Biochemist: The target is HesB, an Fe-S cluster assembly protein from Bacillaceae: MHITPEAKQLINNILEEQEITGIRLYFKGISCEIPNIGLAFEEPFENDEMYEVDGVQVAMEASIVPYTNELMLDVHTTPYGPGLALVGAKEAE

The starting nanobody is: QLQLVESGGGLVQAGGSMRLSCAASRNIDDASLGWHRQAPGKQRELVAKIGPATITYADSVKGRFTISRDNTKNTVYLQMNSLKVEDTAVYYCAALMAFEAQRYWGQGTQVTVSS

Here is the predicted structure of the unmutated complex.
Amino acid sequence: MHITPEAKQLINNILEEQEITGIRLYFKGISCEIPNIGLAFEEPFENDEMYEVDGVQVAMEASIVPYTNELMLDVHTTPYGPGLALVGAKEAE
Amino acid sequence: QLQLVESGGGLVQAGGSMRLSCAASRNIDDASLGWHRQAPGKQRELVAKIGPATITYADSVKGRFTISRDNTKNTVYLQMNSLKVEDTAVYYCAALMAFEAQRYWGQGTQVTVSS
Repeated sequence: MHITPEAKQLINNILEEQEITGIRLYFKGISCEIPNIGLAFEEPFENDEMYEVDGVQVAMEASIVPYTNELMLDVHTTPYGPGLALVGAKEAE
Repeated sequence: QLQLVESGGGLVQAGGSMRLSCAASRNIDDASLGWHRQAPGKQRELVAKIGPATITYADSVKGRFTISRDNTKNTVYLQMNSLKVEDTAVYYCAALMAFEAQRYWGQGTQVTVSS
């Protein structure tokens, strides 16, 4: 998994604002035989696997860890301004 | 932008119950949602928080309050039981939209607990 410098800056701004240590990736379900992976600004769950990815603390639900090797967390333009996108996982619709 | 609209507040006697609702103007499936409160002359404090996977309560409300969400209705709820006079405050709904990297607040709803 990789986190672009632009995404890291956006994440760090939120982490400082919320006074939390990192992000959490979790299972959202399956779409077209590909797991949907969610992102949340939450503290780790008790049984999460803990990683440091490009200087960001990332907690991962164990079930999704095998699908994260080629993930990239990048900045994406949204109707509401700059946001985050997970690239390399199959996006749901 | 995201609109959050609180409802369900009002006057209630101590020992009573009240349910707050917060309706979001769009999908909240991946949001971290919460209720905060601010009593007169005090700082705003977290009451309860519900993420996609986690629920957290302030110690002062554990066992009395329950946070829940209905993603099909884009709504978060706060069930408040065994209310005390010290629960009197303006209650605010908050949402952190992870993929937008943005936090939103509602306008607040007054809860008044009388003895």

Numbering sequentially along each chain, how does it sit?

Structural biologist: All structures and effects here come from computational assessment of the interface, not from experiment. In CDR3, Leu96, Ala98, Phe99 and Ala101 cover a hydrophobic target patch including Leu10, Ile14, Leu39, Phe41 and Leu84. In CDR2, Pro52 rests on target Tyr26 and Ala40, and Thr54 hydrogen-bonds to target Glu42. Binder Arg26 and Glu100 lie against target Tyr80.

Biochemist: What do the first replacements, Ser32Thr and Glu100Tyr, do?

Structural biologist: They are expected to enhance affinity, and both enter the baseline. Thr32 hydrogen-bonds to the backbone of target Phe41, a residue the serine only grazes. Tyr100 keeps target Tyr80 and adds Thr78, plausibly because a ring offers more packing surface. The backbone bond to target Leu84 shifts from binder Phe99 to Ala98, and binder Lys49 gains a salt bridge to target Glu43.

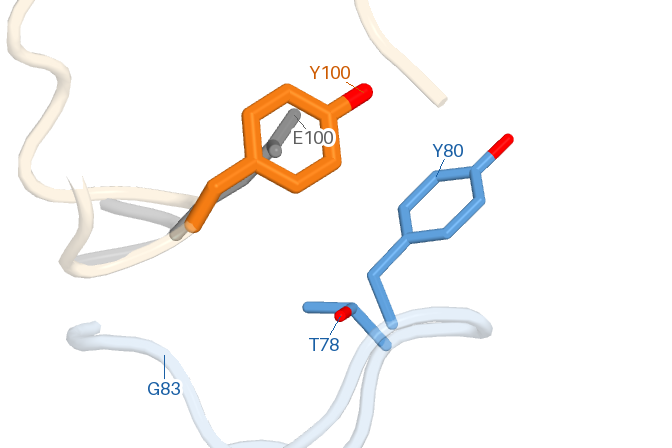
Glu100Tyr near target Thr78 and Tyr80, with the old side chain gray, the new orange and target residues blue. These views use one predicted model apiece and draw its polar contacts as dashes; the text follows the consensus of the predictions, so the two can differ.

Biochemist: How about Leu96Phe, Ala98Leu and Arg103Gln?

Structural biologist: That variant ranks lower. The larger residues at 96 and 98 keep the same partners, but Gln103 hardly reaches target Gln18, where the arginine rests. Polar links to target Tyr26, Phe41 and Glu43 disappear, so the added bulk may shift the binder.

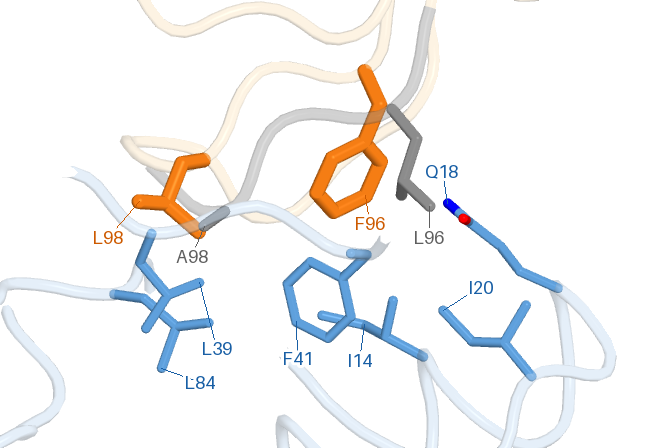
Ala98Leu and Leu96Phe beside target Ile14, Leu39 and Phe41.

Biochemist: And Asp30Leu, Ala98Leu and Ala101Val?

Structural biologist: Predicted affinity is much lower, with no reliable placement of the binder. Leucine cannot reproduce Asp30's salt bridge to target Lys28 or its hydrogen bond to target Tyr26, and enlarging both alanines may crowd the hydrophobic patch.

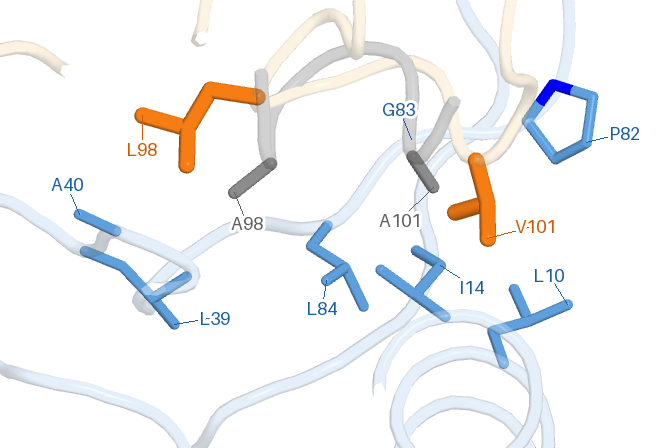
Ala101Val and Ala98Leu near target Leu10, Leu39 and Leu84.

Biochemist: What happens with Thr54Glu and Ala98Asp?

Structural biologist: The modelled interface deteriorates sharply, and the pose is uncertain. In the baseline geometry, one new carboxylate would face target Glu42 and the other nonpolar Leu39 and Phe41, suggesting repulsion and costly charge burial.

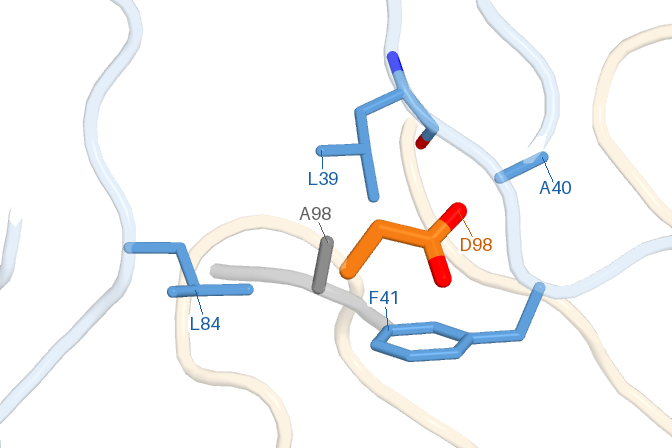
Ala98Asp with target Leu39, Phe41 and Leu84.

Biochemist: Round five brings Ala53Trp and Thr54His.

Structural biologist: The predicted effect is negative. Both original residues hydrogen-bond to target Glu42. Tryptophan may be too large there, but without a dependable pose or separate variants, neither replacement can be blamed.

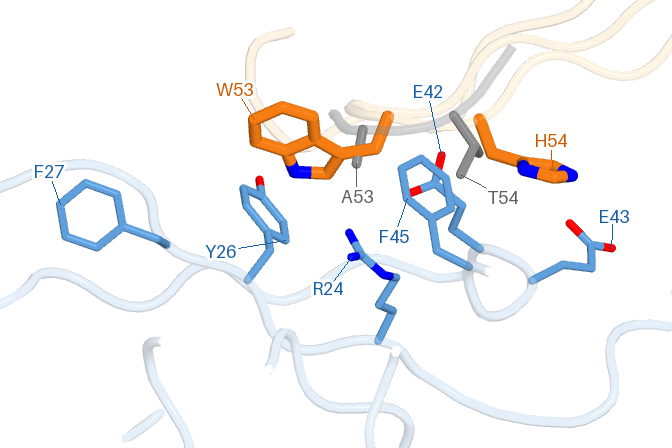
Ala53Trp and Thr54His near target Arg24, Glu42 and Phe45.

Biochemist: What about Leu96Gly with Arg103Tyr?

Structural biologist: It ranks far lower and has no trustworthy pose. Glycine removes the side chain covering target Ile14 and Phe41 and may loosen the loop, while Arg103's contact with target Gln18 is also at risk.

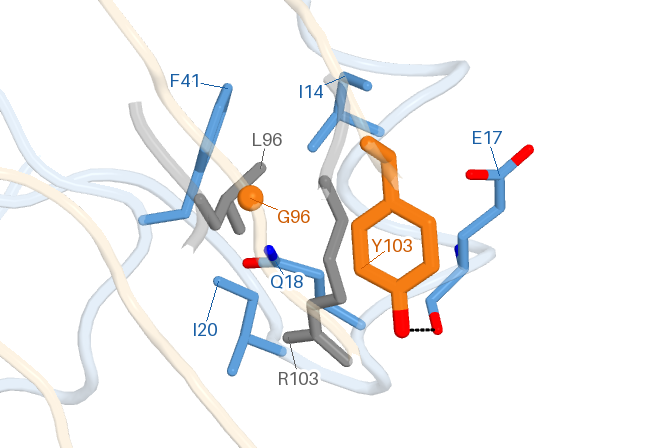
Leu96Gly and Arg103Tyr beside target Ile14, Gln18 and Phe41.

Biochemist: And Gly51Asn, Gln102Phe and Tyr104Ile?

Structural biologist: They are expected to reduce affinity greatly, and the placement is unresolved. The original residues only brush the target, so their contacts don't explain the drop.

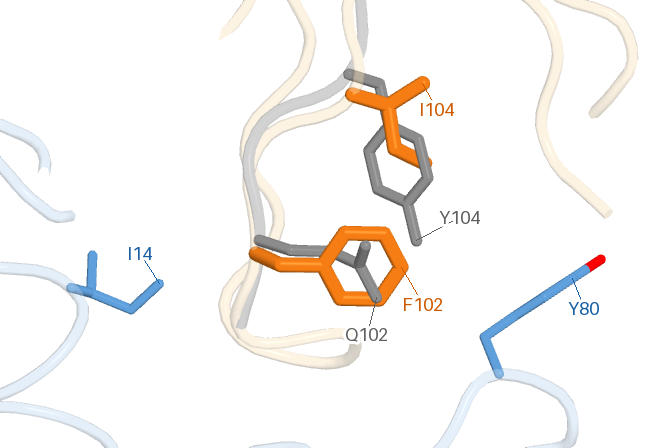
Gln102Phe and Tyr104Ile with target Ile14 and Tyr80.

Biochemist: Suppose Gly51Asn comes with Arg103Leu and Tyr104Asn.

Structural biologist: Predicted affinity is again far lower, with no clear pose. Of the original residues, only Arg103 makes a substantial contact, with target Gln18. Gly51 and Tyr104, replaced in both rounds, might support the binder's loop shapes.

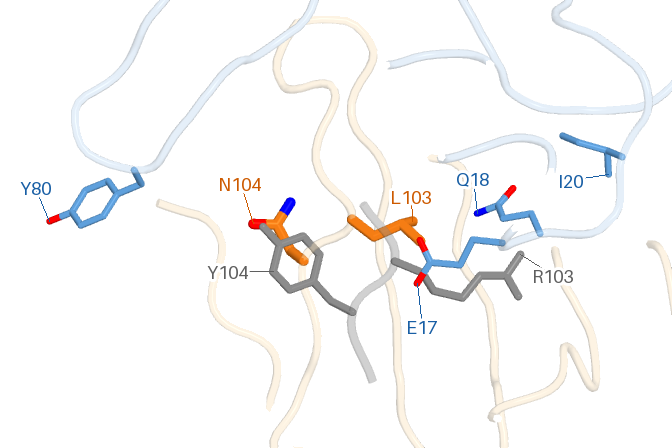
Arg103Leu and Tyr104Asn near target Gln18 and Tyr80.

Biochemist: Round nine has Thr32Val, Thr54His and Phe99Trp.

Structural biologist: The modelled interface improves greatly, making this the baseline. Phe99 lies against target His76 and Thr78 beforehand, whereas Trp99 spreads over target Gly38, Leu39, Leu84, Ala85 and Leu86 and takes over Ala98's backbone bond to Leu84. The broad indole seems to suit that nonpolar surface.

His54 keeps the backbone bond to target Glu42, meets Phe45 and hydrogen-bonds to the backbones of target Glu43 and Pro44. Val32 trades a hydrogen bond for packing against target Glu42, and binder Lys49 loses its salt bridge. No single replacement can take the credit, though histidine at 54 is evidently tolerated in this company.

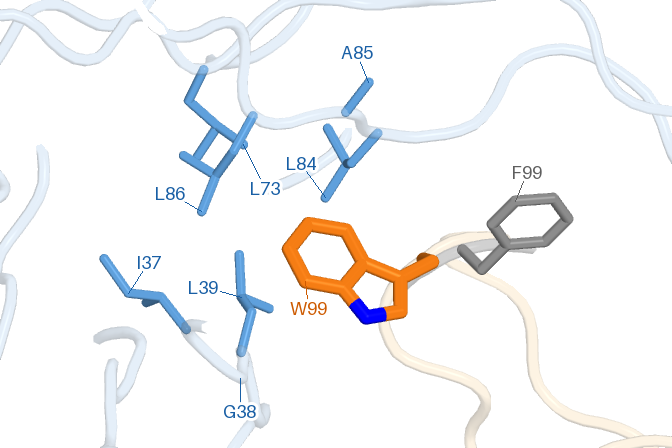
Phe99Trp among target Gly38, Leu39, Leu84 and Leu86.

Biochemist: From there, what do Asp29Glu, Leu96Asn and Tyr104Asn do?

Structural biologist: Their predicted effect is strongly negative, leaving the pose in doubt. Asn96 would put a polar amide where leucine covers target Ile14 and Phe41. Glu29 keeps the charge that pairs Asp29 with target Lys28, but changes its reach.

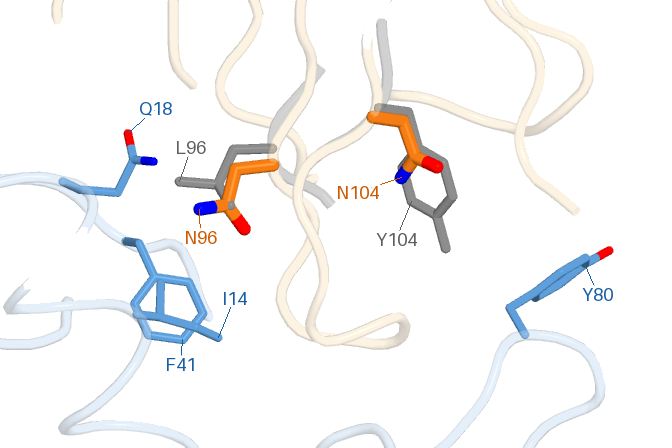
Leu96Asn and Tyr104Asn with target Ile14, Phe41 and Tyr80.

Biochemist: How do Trp99Tyr and Ala101Trp fare?

Structural biologist: The pair ranks much lower, without a credible pose. Tyrosine is smaller and more polar than the indole, and tryptophan probably cannot fit where Ala101 meets target Leu10 and Leu84.

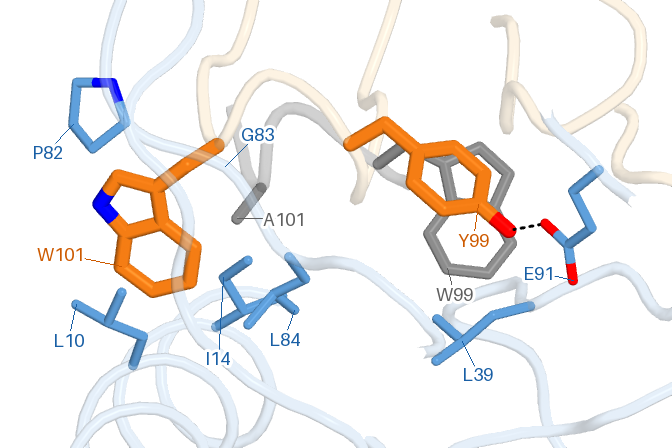
Trp99Tyr and Ala101Trp near target Leu10, Leu39 and Leu84.

Biochemist: And Gln102Lys with Arg103Glu?

Structural biologist: Predicted affinity is higher, and both join the baseline. Before and after, position 102 only skims target Ile14 and position 103 target Gln18, while a faint contact with target Tyr80 goes. The local charges change, but the contacts don't account for the gain.

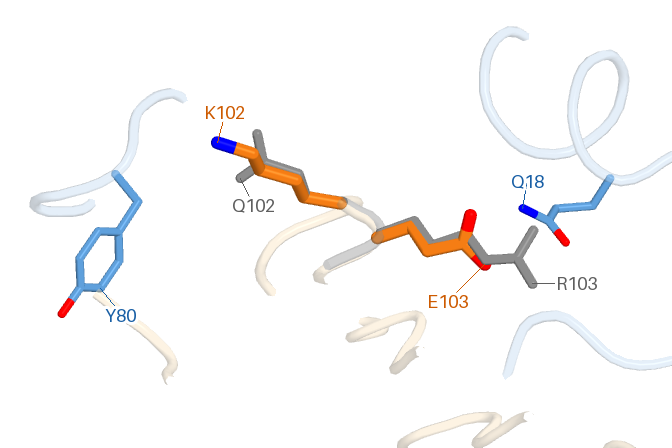
Arg103Glu and Gln102Lys with target Gln18 and Tyr80.

Biochemist: What follows from Asp29Glu, Asp30Arg and Tyr104Ser?

Structural biologist: They are expected to reduce affinity markedly, and the binder cannot be placed reliably. Asp30 pairs with target Lys28, so arginine would likely turn attraction into repulsion, although the other replacements may contribute.

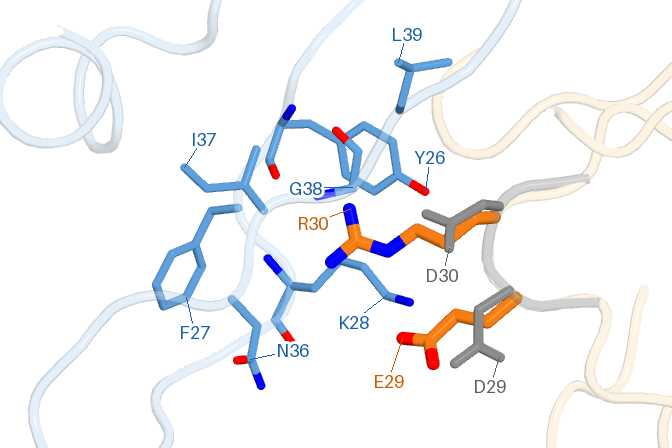
Asp30Arg and Asp29Glu, laid onto the earlier design's pose, near target Tyr26 and Lys28.

Biochemist: Round fourteen is Arg26Gln and Gly51Tyr.

Structural biologist: The modelled interface deteriorates badly. Gln26 preserves the hydrogen bond to target Tyr80. Tyr51 presses against target Glu42, and binder His54 gains a bond to that residue but loses those to the Glu43 and Pro44 backbones. Bulk at 51 may be displacing CDR2.

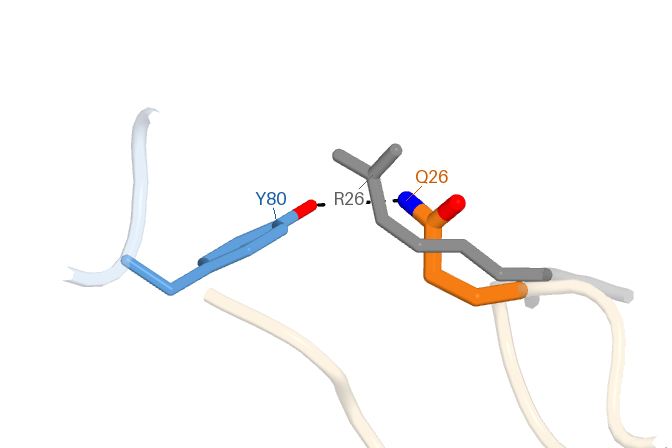
Arg26Gln beside target Tyr80.

Biochemist: What about Val32Tyr, His54Ser and Trp99Phe?

Structural biologist: That combination ranks far lower, with no settled pose. Serine probably cannot span His54's contacts, phenylalanine offers the target's leucines less surface than Trp99, and tyrosine adds bulk near target Phe41 and Glu42.

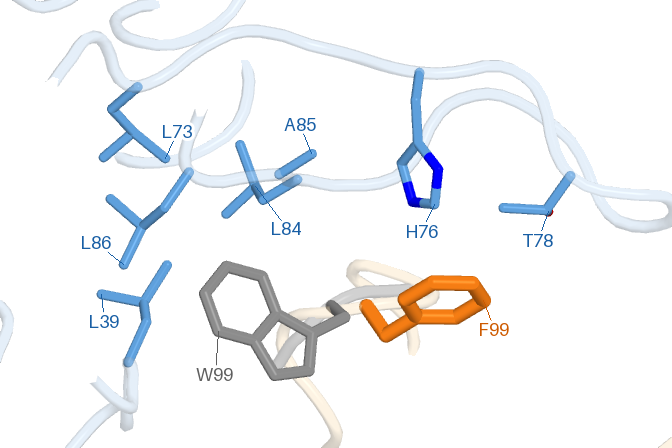
Trp99Phe among target Leu39, His76, Leu84 and Leu86.

Biochemist: And Pro52Tyr with Ala98Val?

Structural biologist: Predicted affinity is much lower, and the arrangement is unclear. Pro52 sits against target Tyr26, Ala40 and Glu42, and Ala98 against target Leu39 and Phe41. Either site may lack room, and losing proline could relax CDR2.

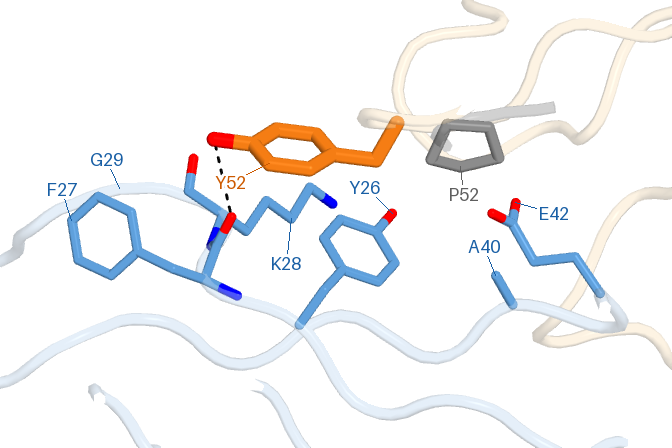
Pro52Tyr near target Tyr26, Ala40 and Glu42.

Biochemist: What do Asp30Glu and Trp99Val do?

Structural biologist: The predicted effect is negative. Glu30 retains the salt bridge to target Lys28 but loses the bond to Tyr26. Val99 gives up the indole's broad packing and makes just a backbone hydrogen bond to target His76. Binder Ala98 regains its bond to target Leu84, perhaps cushioning the loss.

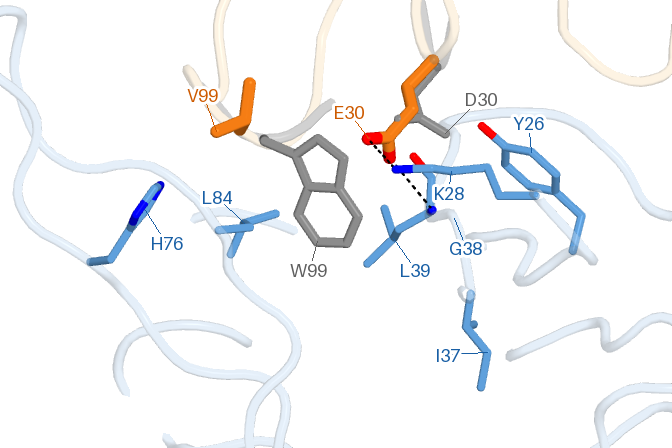
Trp99Val and Asp30Glu with target Tyr26, Lys28, His76 and Leu84.

Biochemist: Which design comes out best overall?

Structural biologist: The baseline from round twelve, which ranks far higher than the start and has a confidently predicted interface. It carries Ser32Val, Thr54His, Phe99Trp, Glu100Tyr, Gln102Lys and Arg103Glu: QLQLVESGGGLVQAGGSMRLSCAASRNIDDAVLGWHRQAPGKQRELVAKIGPAHITYADSVKGRFTISRDNTKNTVYLQMNSLKVEDTAVYYCAALMAWYAKEYWGQGTQVTVSS

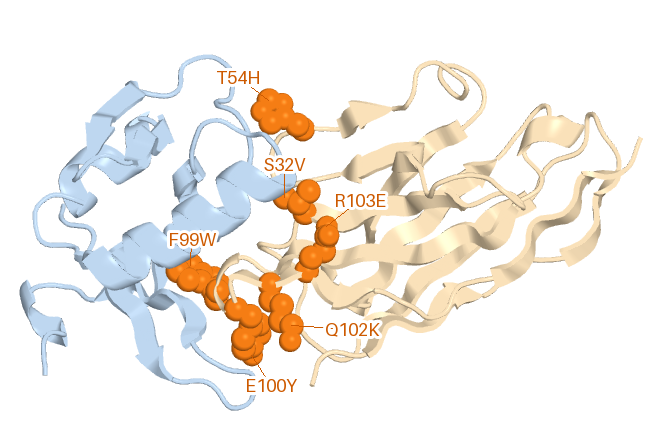
The whole final complex, with the target pale blue, the binder pale orange and side chains that differ from the start as orange spheres.

Biochemist: So what does this target want from a binder?

Structural biologist: The predictions favor a hydrophobic CDR3: Leu96 on target Ile14 and Phe41, Trp99 across target Leu39, Leu84 and Leu86, small alanines at 98 and 101, and Tyr100 against target Thr78 and Tyr80. They also favor Asp30 facing target Tyr26 and Lys28, and compact residues at 51 to 53 leading into His54, which bonds to the target backbone. Lys102 and Glu103 are favored together, for unclear reasons.

They disfavor bulk at binder positions 51 to 53, 98 and 101, glycine or polar groups on the hydrophobic patch, smaller residues at 99, positive charge at 30 and replacing Tyr104. Every round combines replacements, so each single-position preference remains an inference.